# Designing a minibinder against an IS110 family transposase

The binder covered a largely helical surface of an IS110 family transposase from Pseudomonadota, where nonpolar side chains lay among arginines, glutamines and a lysine. The starting design was a 93-residue minibinder that met this surface mainly through its first two helices.

Target sequence: MIGTLEEQIAGFRINALSIINRNQELREIFALITSMKGIAEASAIQLLGELLTMPDDLTIKQWVAYAGLDPRHFESGGSVVKQTRISKAGNRYIRQALYMPALVASRSEPHVAAYYKHLQEKRGLLKIQALCAVMRKILHAIYGMLRSKQPFDGRMFFRMETT

Starting binder sequence: SPFPESMLEFMADVLQDHAELMEHDGDSDEDFKRILAFDFGSLEFLREVVKALKRKRRRVKDPEERRIISLAIRIIKSFLRENGVDPDAGGDD

Co-folded model of the target and the binder:
């Protein structure tokens, strides 16, 4: 039983990586996403699948809104993305795919960790609020990497004080 | 345990915060279990992380933090049972 489940999970990842590796564009996107310390293969596979099914012309604000990560306080009848292929309720799968990257990077990537600490210590955010902001900023970073074709640059993510 | 203690403690901290974040967002236990299934390749590892969470809970004094740790333990144990692993094997509480 246990070995069968682990074999099935391993098989899924091998199949997904095989598809990615056979397509140059997917290889490049996958490499960009995983260039950020804290985004492991599992999260990158999920993010790739969710983000690449979205229309090519979406803005970063539309990505943030689609993932349900807009920082504004939502009331009933809040802002909506145009009725297209994008859910108005937000895509919880993108949001959930960012949990582990945000949690791991906030501990292990120096610039992300500094941003997380800054939000709590200097901006007074609660831990949960700070984590949501990290998730949003990671989504911004992914968007930027896909547009620029440049790997993660922590200095672009958050400028740490040098003193 | 074939897993370094520092790795278990790191992942216990991560999964505690993960459970808190998902509770805040109104995500279900099933959503958490789906992430456990997808992100972790070893049920044995998760069983050892439960033990690390229990050790952490004994050290933590804040009642809300203890509640979140217990939430994480409950969901991970439920996931392990659904996948044929006894989370209480080896005499832990």
């Amino acid at each position: 039983m246990i070995g069968t489940l682990e074999e099935q999970i391993a098989g899924f990842r091998i199949n997904a990586l095989s598809i990615i590796n056979r397509n140059q564009e997917l290889r490049e996107i996958f490499a960009l996403i995983t260039s950020m310390k804290g985004i492991a293969e599992a999260s990158a596979i999920q993010l790739l699948g969710e983000l690449l099914t979205m229309p090519d012309d979406l803005t970063i604000k539309q990505w943030v809104a689609y993932a349900g990560l807009d920082p504004r306080h939502f009331e009933s009848g809040g802002s909506v993305v145009k009725q297209t292929r994008i859910s108005k309720a937000g895509n919880r799968y993108i949001r959930q795919a960012l949990y582990m990257p945000a949690l791991v990077a906030s501990r292990s990537e120096p610039h992300v960790a500094a941003y997380y600490k800054h939000l709590q210590e200097k901006r007074g955010l609660l831990k949960i609020q700070a984590l949501c902001a990290v998730m949003r900023k990671i989504l911004h970073a992914i968007y930027g990497m896909l547009r620029s074709k440049q790997p993660f640059d922590g200095r672009m993510f958050f400028r740490m004080e040098t003193t | 345990s074939p897993f370094p203690e520092s790795m278990l403690e790191f992942m216990a901290d991560v999964l505690q915060d993960h459970a808190e974040l998902m509770e805040h967002d109104g995500d279900s236990d099933e959503d958490f279990k789906r992430i456990l299934a997808f992100d972790f390749g070893s049920l044995e590892f998760l069983r050892e992380v439960v033990k690390a969470l229990k050790r952490k809970r004994r050290r933590v004094k804040d009642p809300e933090e203890r509640r979140i740790i217990s939430l994480a333990i409950r969901i991970i144990k439920s996931f392990l049972r659904e996948n044929g692993v006894d989370p209480d094997a080896g005499g832990d509480d």

All structures were modelled, and every effect on binding described here was calculated rather than measured. Each variant carried a single binder mutation and was compared with the current lead, the best design up to that point.

## The aromatic contact on helix 2

Phe38Trp gave a poorer predicted binder than the starting design. The binder's Phe38 had rested against target Phe12 and Ala42, with a backbone hydrogen bond to Arg13. The variant could not be placed reliably on the target, so the larger ring may not have fitted.

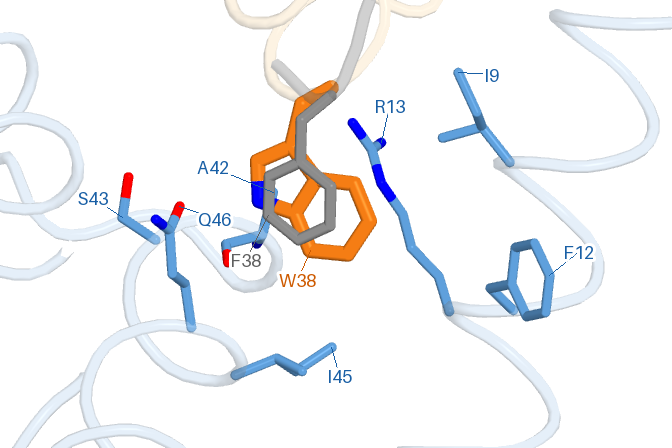
Phe38Trp near target Phe12, Arg13 and Ala42, with the old side chain in gray, the new one in orange and target residues in blue. These views use one predicted model apiece and draw its polar contacts as dashes; a bond that most other predictions lack is treated as absent in the text.

Phe38Asn scored far below the starting design, and its binding mode was also uncertain. A small polar amide cannot cover Phe12 and Ala42 as a phenyl ring does. Together, the two variants suggested a site that needed nonpolar bulk but had limited room.

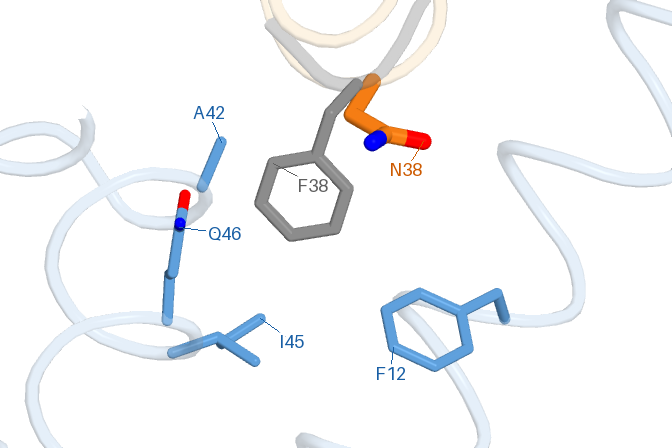
Phe38Asn, laid onto the earlier design's pose, beside target Phe12, Ala42, Ile45 and Gln46.

## A helix 1 charge and an outlying loop

Asp17Gly was predicted to be very harmful. Asp17 on binder helix 1 had formed salt bridges with target Arg107 and Lys127 and leaned against Leu103. No dependable model of the complex emerged. Glycine removes the charge and tends to destabilize helices, and either effect could have contributed.

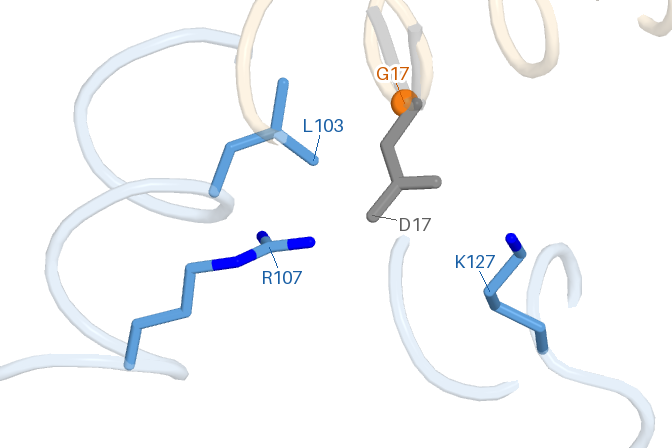
Asp17Gly, superimposed on the earlier pose, with target Leu103, Arg107 and Lys127.

Gly84Asp underperformed badly in silico. This binder loop glycine had only grazed target Ile2, and the variant's placement was unresolved. So faint a contact did not explain the loss, although the loop may have needed a backbone shape that glycine adopts easily.

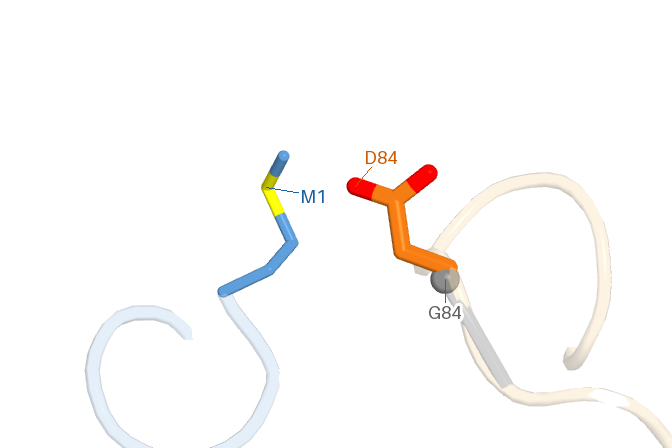
Gly84Asp, overlaid on the earlier pose, near target Met1.

## The polar positions of helix 2

Asp39His produced a far better predicted binder and became the current lead. Asp39 had made only glancing contact with target Arg13, Ala42, Ser43 and Met100. Histidine settled against the last three and hydrogen-bonded to Gln46. Elsewhere, binder Asp27 and Asp31 gained contacts with target Gln96, and binder Ala37 with Ile9. Removing a charge from a partly nonpolar patch may have let the helix sit more snugly.

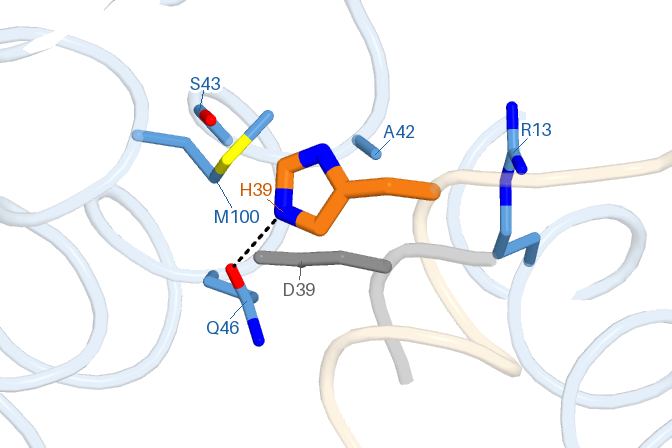
Asp39His among target Arg13, Ala42, Ser43, Gln46 and Met100.

Arg34Tyr scored far below the current lead. The binder's Arg34 had lain close to target Arg92, an apparently unfavorable pairing of positive charges, while tyrosine merely brushed Gln46. Relieving that repulsion might have been expected to help, and the contacts did not account for the result.

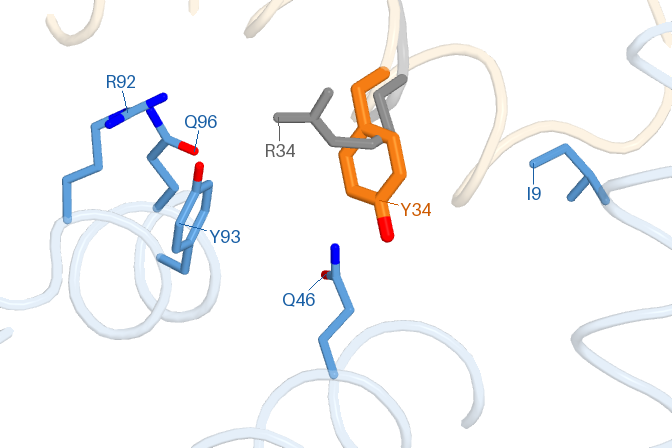
Arg34Tyr with target Gln46, Arg92, Tyr93 and Gln96.

## Side-chain bulk along helices 1 and 2

Phe10Trp outperformed the current lead in silico and was carried forward alongside Asp39His. Phe10 on binder helix 1 had lain against target Arg107. Tryptophan kept that contact and also reached Val104, probably because its broader ring could span both the arginine and the neighboring nonpolar side chain.

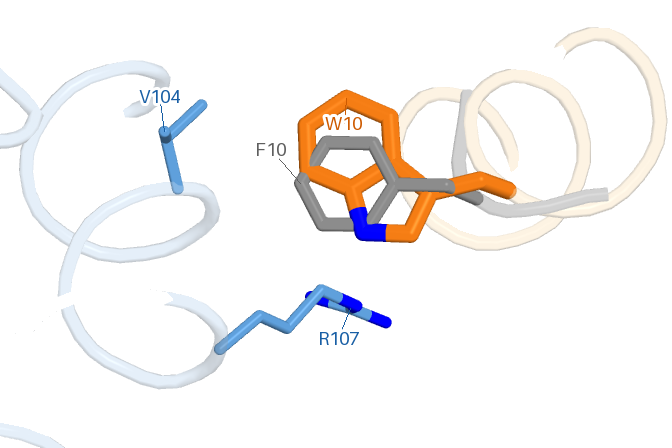
Phe10Trp beside target Val104 and Arg107.

Ala37Val was predicted to be harmful and was dropped. Ala37 on binder helix 2 had fitted against target Leu5 and Ile9. Valine retained only Ile9, and binder Ile35 lost its contact with target Gln96. A branched side chain, less suited to a helix than alanine, may have shifted this segment.

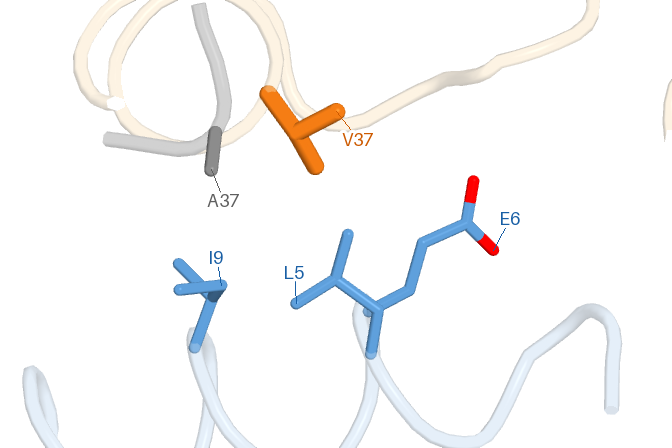
Ala37Val facing target Leu5, Glu6 and Ile9.

Asp25Phe scored above the current lead and replaced it. Asp25 at the end of binder helix 1 had made a salt bridge with target Arg95 and a hydrogen bond to Tyr99. Phenylalanine lay against both and extended to Cys132. Binder Asp27 took over the salt bridge to Arg95, though binder Ala37 lost touch with target Leu5. The likely benefit was added nonpolar contact without leaving the arginine unpaired.

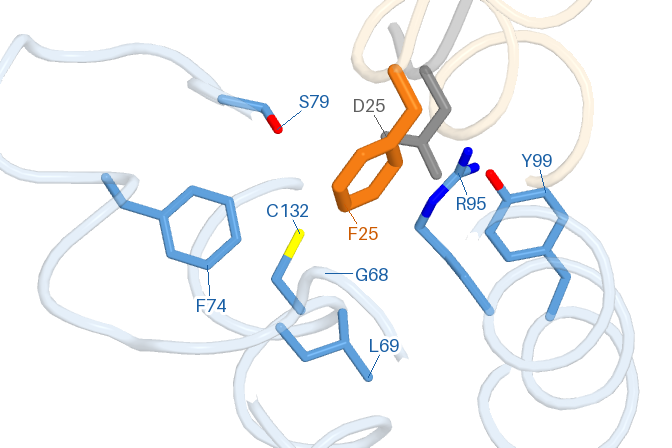
Asp25Phe with target Arg95, Tyr99 and Cys132, and nearby Gly68 and Leu69.

## Helix 1 contacts and the loop after helix 2

Asp17Glu was predicted to be harmless but no improvement, leaving the current lead in place. Glutamate preserved the contact with target Leu103 and the salt bridge to Arg107 while losing Lys127. Set beside Asp17Gly, this suggested that an acidic side chain paired with Arg107 was enough.

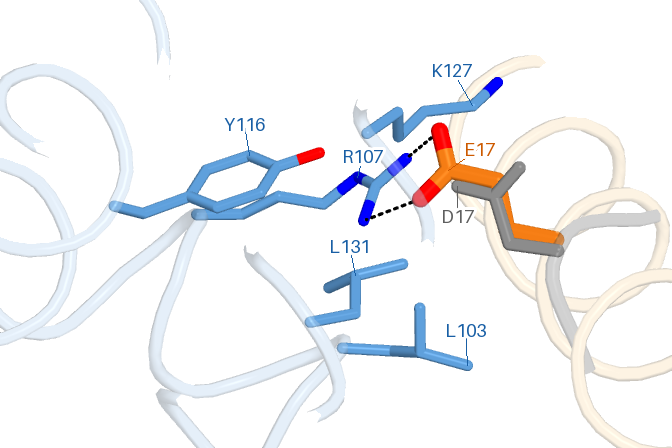
Asp17Glu near target Leu103, Arg107 and Lys127.

Gly41Phe scored about level with the current lead and was not kept. The binder's loop glycine had skimmed target Glu6, whereas phenylalanine rested on Arg13. A ring against a flexible surface arginine may have buried too little to matter.

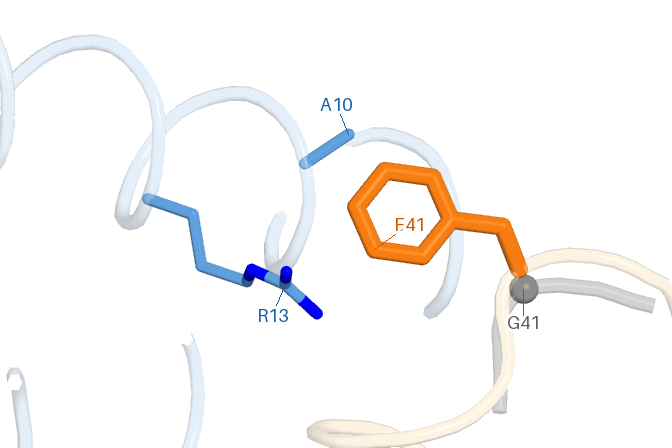
Gly41Phe next to target Ala10 and Arg13.

Leu21Ile performed much like the current lead in silico and was set aside. Leu21 on binder helix 1 had nestled among target Tyr99, Leu103, Ile128, Leu131 and Met135. Isoleucine kept all but Met135, while binder Glu20 lost contact with target Ile128. This hydrophobic patch seemed to accept either shape.

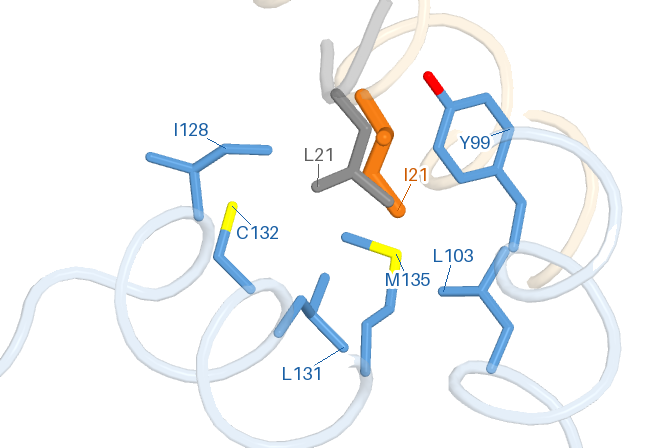
Leu21Ile among target Tyr99, Leu103, Ile128, Leu131 and Met135.

Glu20Gln was neither a better nor a poorer predicted binder, so glutamate stayed. Glu20 had formed a salt bridge with target Lys127 and touched Ile128. Glutamine scarcely reached either, and binder Ala37 regained target Leu5. As with Asp17Glu, giving up one link to Lys127 cost nothing apparent, perhaps because water competes with exposed ion pairs.

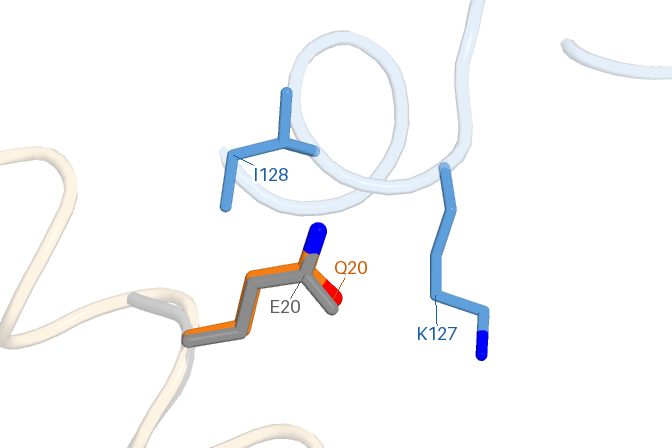
Glu20Gln alongside target Lys127 and Ile128.

## The flanks of helix 2 and the start of helix 3

His39Asn scored on a par with the current lead and was not adopted. By then, binder His39 touched target Ala42 and Met100 and made a backbone hydrogen bond to Arg13. Asparagine contacted these and Ser43 only lightly. The earlier gain therefore probably owed more to removing aspartate's charge than to histidine's particular contacts.

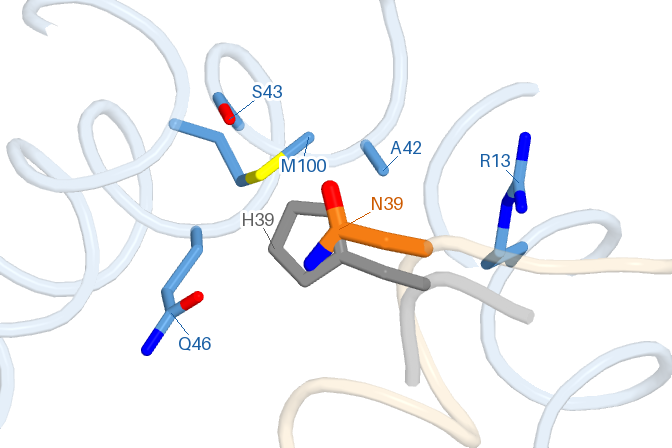
His39Asn with target Arg13, Ala42, Ser43, Gln46 and Met100.

Leu43Ala was predicted to be neutral, and leucine was retained. Leu43 on binder helix 3 had rested on target Leu5, while alanine met Ile2 instead. Side-chain size appeared to matter little at this edge of the interface.

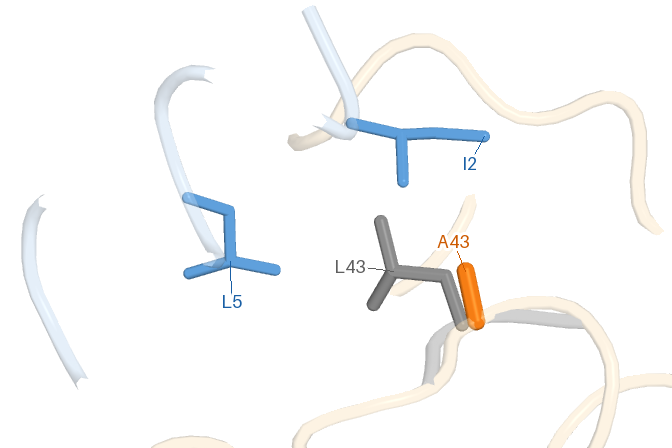
Leu43Ala near target Ile2 and Leu5.

Phe40Ile roughly matched the current lead in silico and did not displace it. Phe40, in a binder loop, had just reached target Ile9 and Arg13, and isoleucine made no persistent target contact. Binder Phe79 gained target Leu5, while binder Ile35 lost target Gln96. The ring had probably contributed little to the interface.

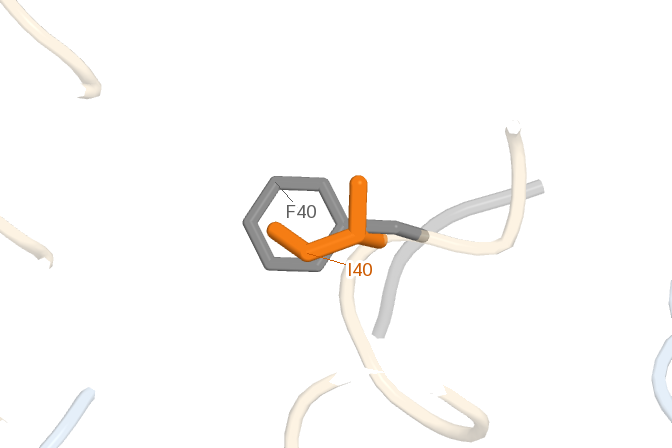
Phe40Ile, with no target residue close enough to be drawn.

Asp27Asn scored about the same as the current lead and was not taken up. Asp27, in the loop before binder helix 2, had a salt bridge to target Arg95 and hydrogen bonds to Gln96 and Tyr99. Asparagine still touched Gln96 and bonded to Tyr99, but lost the other links, and binder Ile35 again left Gln96. The Arg95 salt bridge thus seemed dispensable, pointing to the ring itself as the likelier source of the Asp25Phe gain.

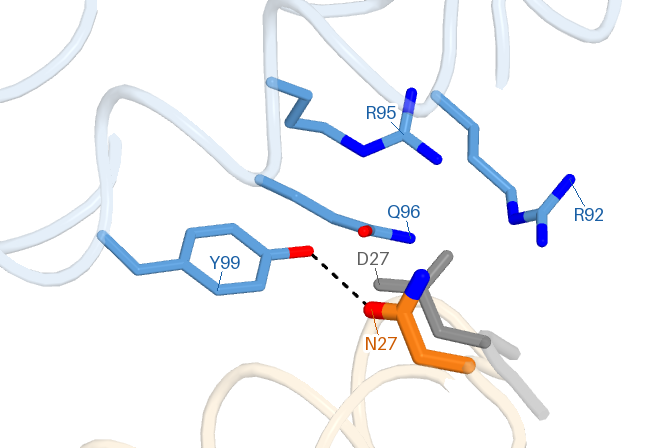
Asp27Asn beside target Arg92, Arg95, Gln96 and Tyr99.

## The whole interface

The best design was Phe10Trp/Asp25Phe/Asp39His, a far better predicted binder than the starting design, with a confidently modelled interface.

Final binder sequence: SPFPESMLEWMADVLQDHAELMEHFGDSDEDFKRILAFHFGSLEFLREVVKALKRKRRRVKDPEERRIISLAIRIIKSFLRENGVDPDAGGDD

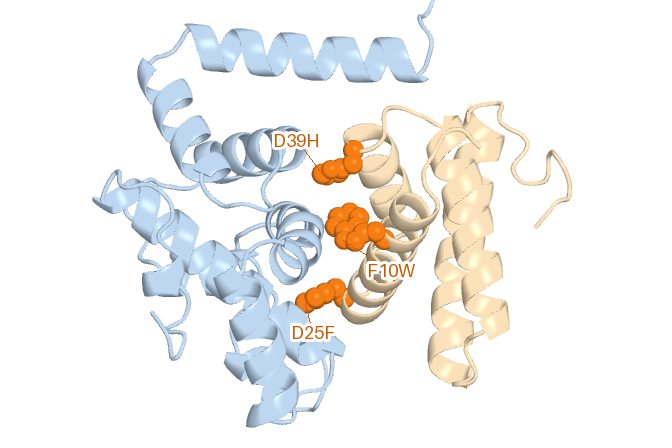
The final complex, with the target in pale blue, the binder in pale orange and the mutated side chains as orange spheres.

On binder helix 1, the predictions favored aromatic rings at both ends: tryptophan at position 10 against target Val104 and Arg107, and phenylalanine at 25 against Arg95, Tyr99 and Cys132. Between them, they favored an acidic residue at 17 to pair with target Arg107, and accepted leucine or isoleucine at 21 in the patch around Leu103 and Ile128. Binder Val14, His18 and Met22 also lined this face but were never varied.

On helix 2, they favored phenylalanine at 38 against target Phe12 and Ala42, alanine at 37, arginine at 34, and an uncharged histidine or asparagine at 39. Binder positions 20, 27, 40, 41 and 43 each tolerated the one alternative tried. The choices to avoid, by these predictions, were glycine at 17, tyrosine at 34, valine at 37, tryptophan or asparagine at 38, and aspartate at 25, 39 or 84.